The target is a DUF4304 domain-containing protein from Actinomycetota.

Target sequence: MSTRNLIQTTFDEFGKSLGGSKKSGSWYVTGPNAIAVLNLQKSQSGPRYYLNVGLWFLGVAPAMNPKRSHCHVQSRLETLVPAAHRKHLEELLDLDHAVGDEERRTELLAVLTSQLEPLLEAGMSDSGLATEAGQHFLTKSLIDGDGQRFLAAQAAGS

Starting minibinder sequence: MSEAVRDGKDDLVYLLKAIKGMGSPEKAIEYSEIFGSYAEEFVETMASLGEEERREVYREIYKELQ

Predicted structure:
């Protein structure tokens, strides 16, 4: 049995708010055309975290709980947020940065809801990927070969 | 292999696969900001390991890159 820290509990609160399901430390949100995968990764250098964000395109292959490392699109929240907000986000994800518990929880949830949730909504549908939010998500992400072929096929169909 | 070590290994594998799939060095340079934390975590992971653990990680990377 382990006690979750405030970053972990806040992350789980967010995953639940999206209506997702949790398995093996990852949250899964299934949209019309893709599964969004959210995973909290602890840094090797200290008690700080990365929030990994992935998309699995159901048009490429079926899946239920794809591993974060196998997603067609992979990014991190700190890459997805505006550069002006990145340092603050990194501090909220770092337990060595002193901030009150309620302030950390509240501000981290605000970033997740305002910056991440709209990108996930856009990324989980084919029409959403064509929007400005969907393109921002793709532009700020690493996309594997299957993902690139899928996206190219979608663009050709328009 | 612990989950933390696997995460660092996976970061490098995905980074290398993504760079390979971009098709040009100009495209990879354009996305260089994205790569930093993936590379950093791999380097920190390797620095945290003993020699035998590092060898095992490299074997796994090689398998995944084919």

All structures and binding effects were predicted by computation, and none was measured experimentally.

The first variant, E41→T, gave a large predicted gain. In the binder's second helix, glutamate had reached target S43, Q44, R48 and Y50. Threonine kept only the Y50 packing, but also lay against target R76 and hydrogen-bonded to it, suggesting that a short hydroxyl side chain suited this site. The mutation was kept.

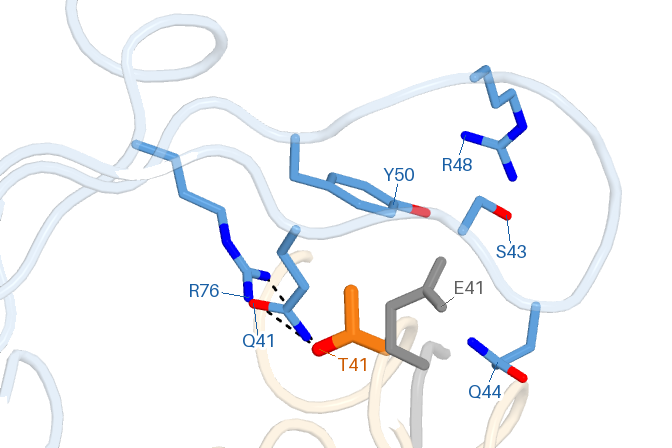
E41→T near target R48, Y50 and R76, with the old side chain gray, the new one orange and target residues blue. Throughout, dashed lines are the polar contacts of just the one model drawn; the text follows the consensus of the predictions, so the two can differ.

With A4→N + T41→E, predicted binding was much weaker. No reliable complex was obtained. Binder A4 had only grazed target Q44, so undoing the previous mutation was the likelier cause.

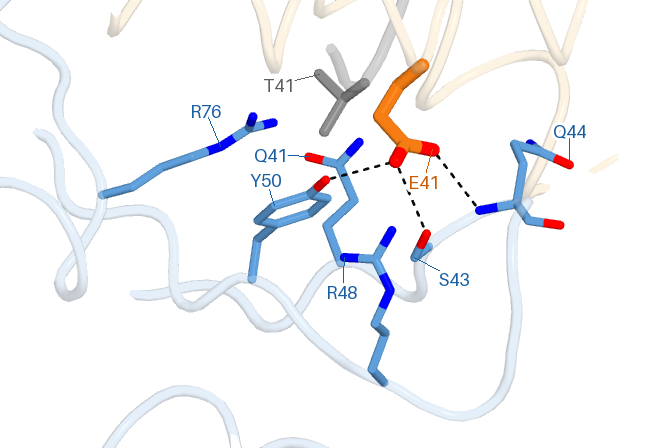
T41→E beside target Y50 and R76.

Y14→I + Y31→W improved predicted binding and was carried forward. In the first helix, isoleucine gave up tyrosine's hydrogen bonds to the target backbone and rested against target S69 and Q74. In the second, tryptophan exchanged contact with target T139 for packing against S141, L142 and I143 and a hydrogen bond to the S141 backbone. Either mutation could have supplied the gain.

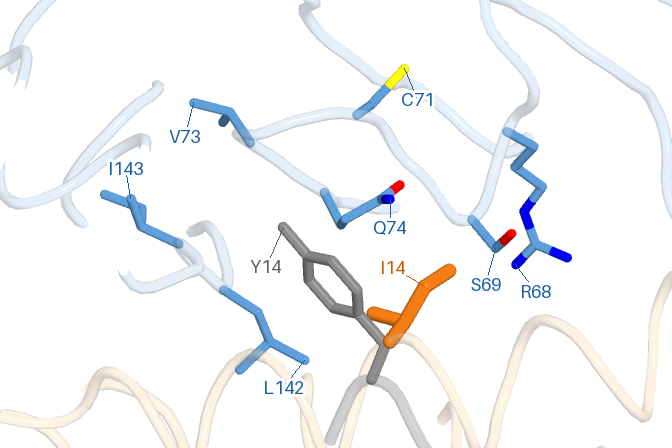
Y14→I near target S69, Q74 and L142.

G21→Y + S37→W produced a large predicted loss. The tyrosine lay against target D144 and G145, and the tryptophan against E78, T79 and R86, but the serine's hydrogen bonds to target R76 disappeared. The added packing may have been a poor substitute for them.

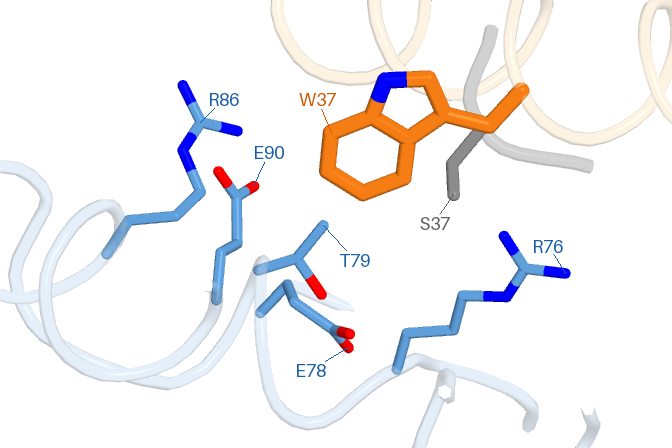
S37→W among target R76, E78, T79 and R86.

Predicted affinity was higher for G21→A + Y38→F, which became the best design so far. Alanine met target D144, and its backbone hydrogen-bonded to Q148. Phenylalanine lost the hydrogen bond to the target S75 backbone but extended its packing from R76 and L142 to Q74 and S75. A closer fit at either site could explain the result.

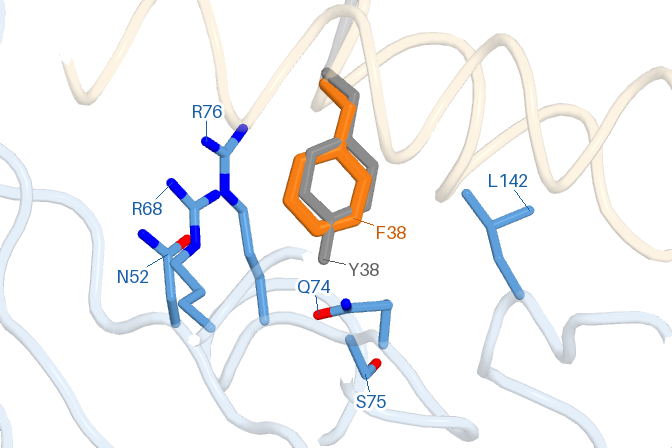
Y38→F beside target Q74, S75, R76 and L142.

A21→N left predicted binding essentially unchanged. Asparagine preserved alanine's contacts and added a hydrogen bond to the target G145 backbone, perhaps only repaying the cost of taking its amide out of water. Alanine stayed.

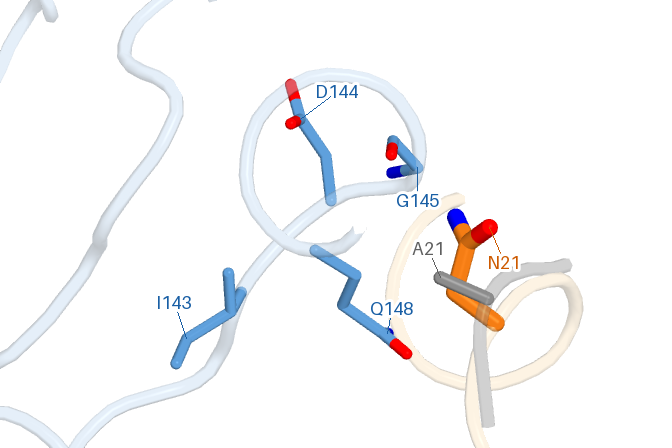
A21→N near target D144, G145 and Q148.

The predicted effect of E33→D + F35→I + F38→Y was negative. Aspartate held the salt bridge to target R86 but lost T79, isoleucine scarcely reached target L142, and tyrosine traded packing against target Q74 and S75 for a hydrogen bond. Thinner packing along the second helix was a plausible cause.

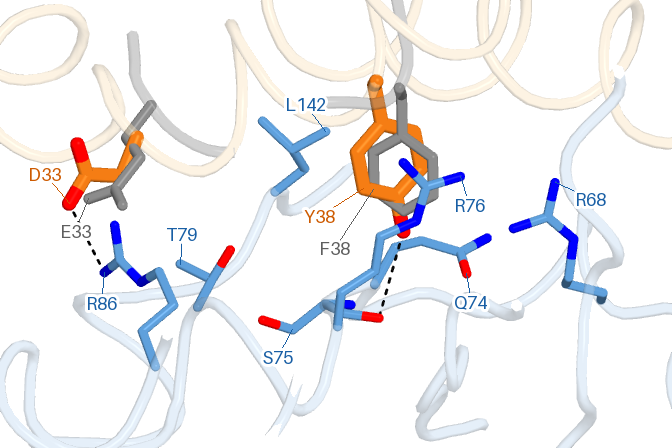
F38→Y and E33→D with target S75, R76, T79 and R86.

For K17→F + E30→Q + E44→Q, predicted binding was stronger, and all three mutations were retained. Binder F17 lay against target H70, replacing lysine's bonds to S69 and D144, while binder Q30 added a hydrogen bond to the target T139 backbone. Binder residue 44 lost its hydrogen bonds to the target's S43–S45 loop and its salt bridge to R48. This variant alone could not apportion the credit.

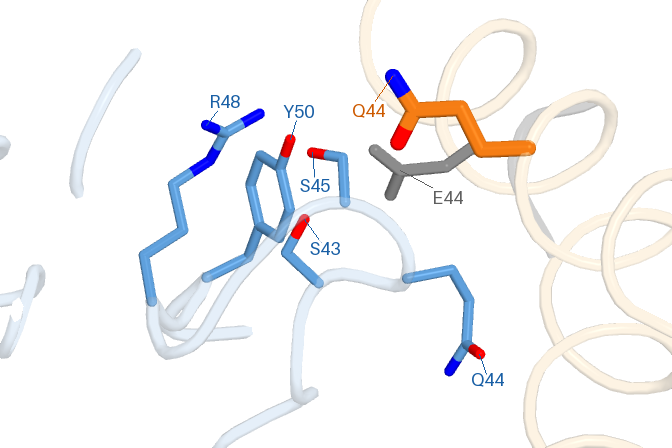
Binder E44→Q beside target S43, Q44, S45 and R48.

F38→E greatly reduced predicted binding, and the binder could no longer be placed with confidence. The ring had packed against target Q74, S75, R76 and L142. Even with an arginine nearby, a carboxylate was probably too costly to bury there.

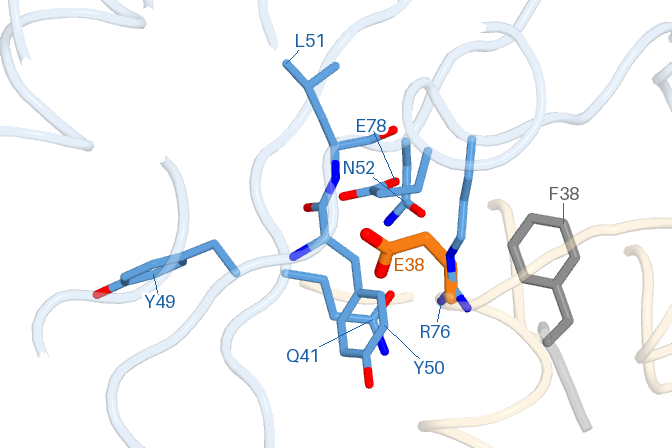
F38→E overlaid on the earlier design's pose, near target Y50, N52 and R76.

I34→H + F38→N had a strongly negative predicted effect, leaving the binding geometry uncertain. Both original side chains had covered target S75, R76 and L142, so polar replacements presumably disrupted a shared hydrophobic patch.

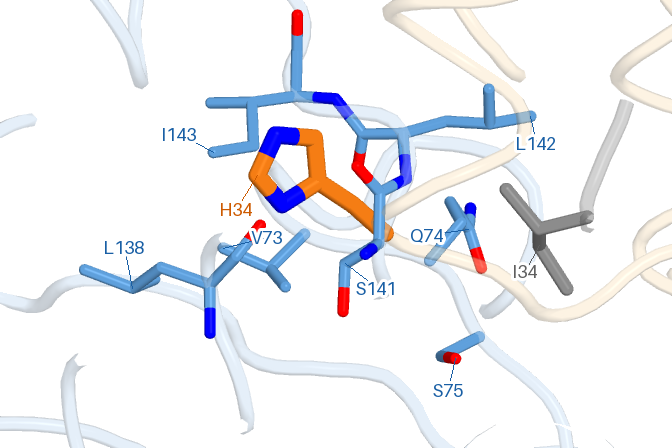
I34→H overlaid on the earlier design's pose, near target S75, S141 and L142.

Predicted affinity was much lower with I14→F + E33→Y. Phenylalanine touched more of the target than isoleucine had, including H72 and L142 through D144, while tyrosine forfeited the salt bridge to target R86. Binder D10 also lost its bridge to target R68. Crowding or lost charge pairing may have outweighed the extra contact.

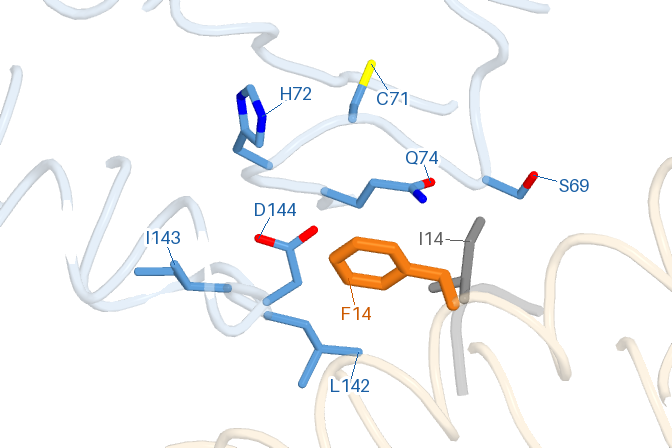
I14→F among target S69, H72, Q74 and L142.

W31→F + F38→D brought a large predicted loss and no dependable model of the complex. Phenylalanine lacks the ring NH with which tryptophan could bond to the target S141 backbone, and aspartate put a charge where glutamate had already been poorly tolerated. Both may have contributed.

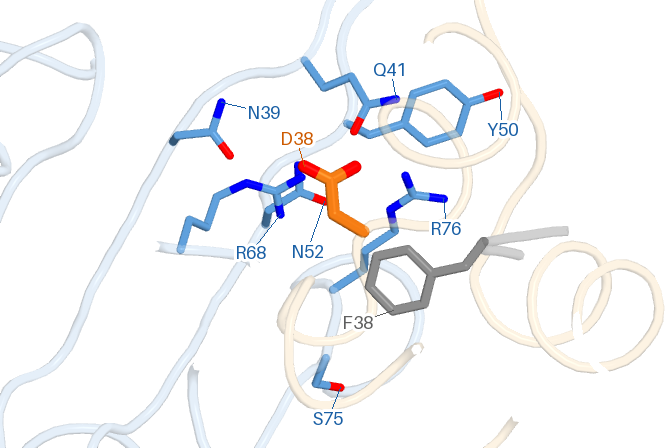
F38→D overlaid on the earlier design's pose, near target N52, S75 and R76.

After T41→S, predicted binding was about the same. Serine lost the packing against target R76 but kept the hydrogen bond to it and the contact with Y50, suggesting that threonine's hydroxyl mattered more than its methyl group. Threonine remained in place.

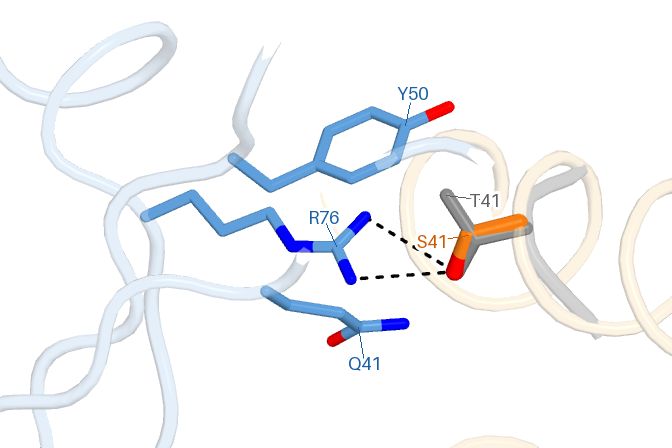
Binder T41→S with target Q41, Y50 and R76.

D7→S + Q30→L + F38→D made predicted binding far weaker. Binder D7 had touched target Q41, and binder Q30 had bonded to target T139, but the new complex was too uncertain to show their replacements' contacts. Loss of the binder's F38 ring was again a likely contributor.

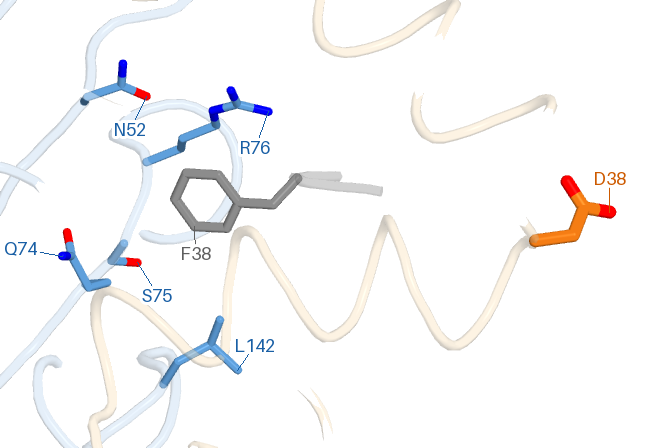
F38→D overlaid on the earlier design's pose, near target Q74, R76 and L142.

The predicted effect of T41→S + Q44→E was roughly neutral, and the pair was not adopted. Glutamate restored hydrogen bonds to the target's S43–S45 loop and the salt bridge to R48. Because serine alone had also been neutral, these bonds appeared to add little, and the earlier gain involving E44→Q more likely came from binder F17, Q30 or both.

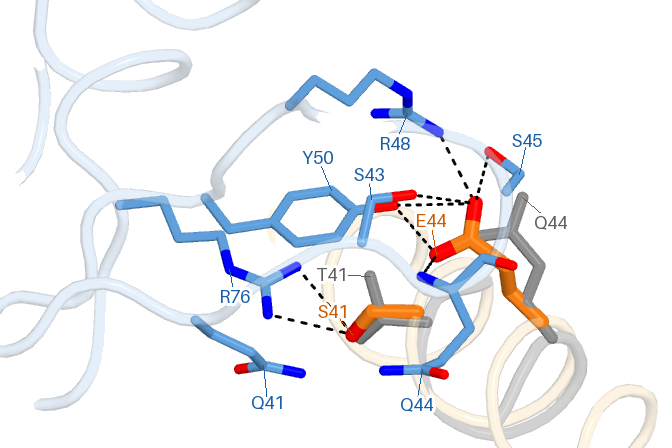
Binder Q44→E and T41→S near target S43, S45, R48, Y50 and R76.

F35→M + T41→Q lowered predicted affinity. Methionine still reached target L142, whereas glutamine engaged target Y50 but let go of R76. That lost interaction may have been responsible, although the methionine's effect was not isolated.

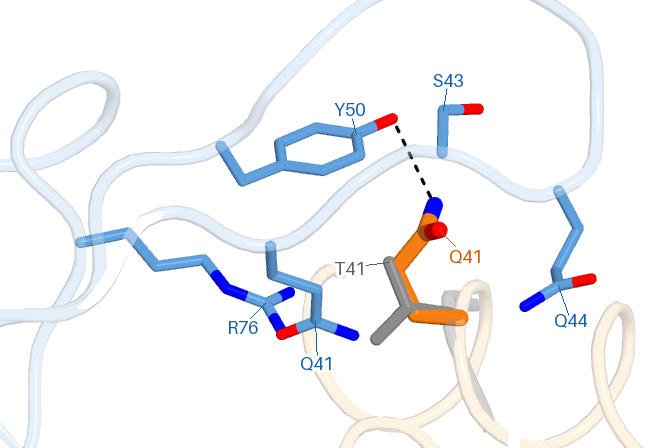
T41→Q beside target Y50 and R76.

With T41→Y, the predicted loss was large, and no trustworthy binding arrangement emerged. Tyrosine has a hydroxyl too, but its ring was probably too bulky for the space threonine had occupied beside target Y50 and R76.

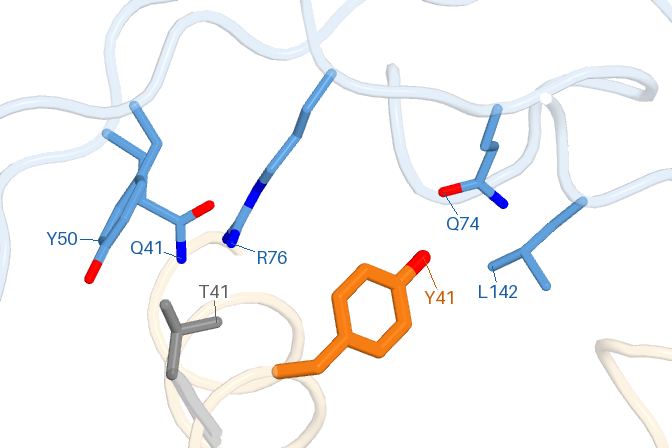
T41→Y near target Y50, Q74 and R76.

Predicted binding was reduced by A21→N + S37→Q. Asparagine added packing against target G145, while glutamine kept only the backbone hydrogen bond from residue 37 to target R76. Since A21→N had been neutral in an earlier design, losing the serine's side-chain bond was the likelier explanation.

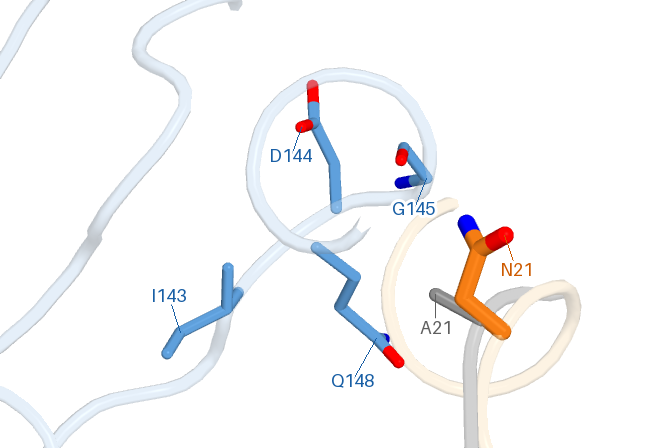
A21→N with target I143, D144, G145 and Q148.

D11→F sharply weakened predicted binding. The first-helix aspartate had hydrogen-bonded to target Q41 and formed a salt bridge with target R76. Phenylalanine merely rested against that glutamine, suggesting that packing could not replace the polar interactions.

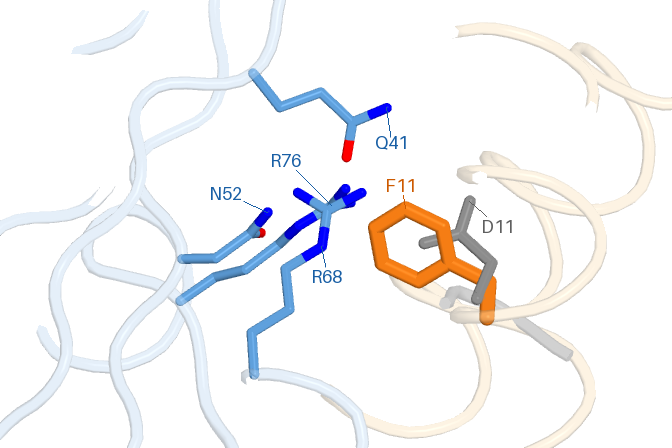
D11→F among target Q41, R68 and R76.

The best design overall carried Y14→I + K17→F + G21→A + E30→Q + Y31→W + Y38→F + E41→T + E44→Q, and its predicted binding was much stronger than that of the starting design.

Final sequence: MSEAVRDGKDDLVILLFAIKAMGSPEKAIQWSEIFGSFAETFVQTMASLGEEERREVYREIYKELQ

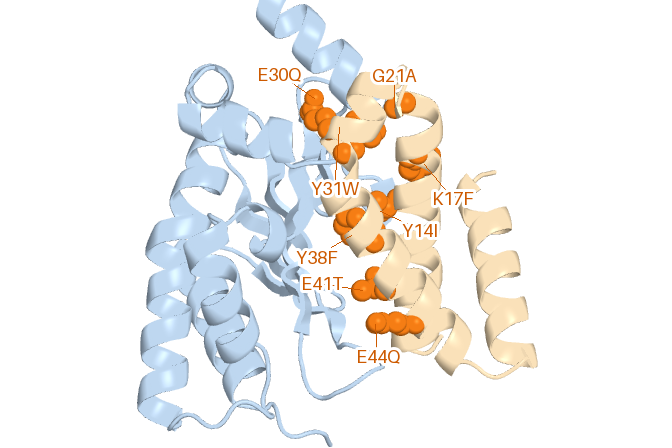
The final complex, with the target pale blue, the binder pale orange and side chains that differ from the start as orange spheres.

The predictions favor a binder built around target R76 and L142. For R76, they favor an aspartate at binder position 11, threonine or serine at 41, and probably serine at 37. Beside these polar partners, they favor phenylalanine at 38, spanning target Q74 through R76 and L142. Binder I14, W31, I34 and F35 extend the hydrophobic surface, with F17, A21, Q30 and E33 around it, although support for these came from combined mutations. There is some freedom at binder positions 21 (alanine or asparagine) and 44 (glutamine or glutamate).

The predictions argue against acidic or small polar residues at binder position 38, long or bulky side chains at 41 and probably 37, and an aromatic ring in place of D11. Extra contacts alone did not reliably improve predicted binding, particularly when they came at the expense of bonds to target R76.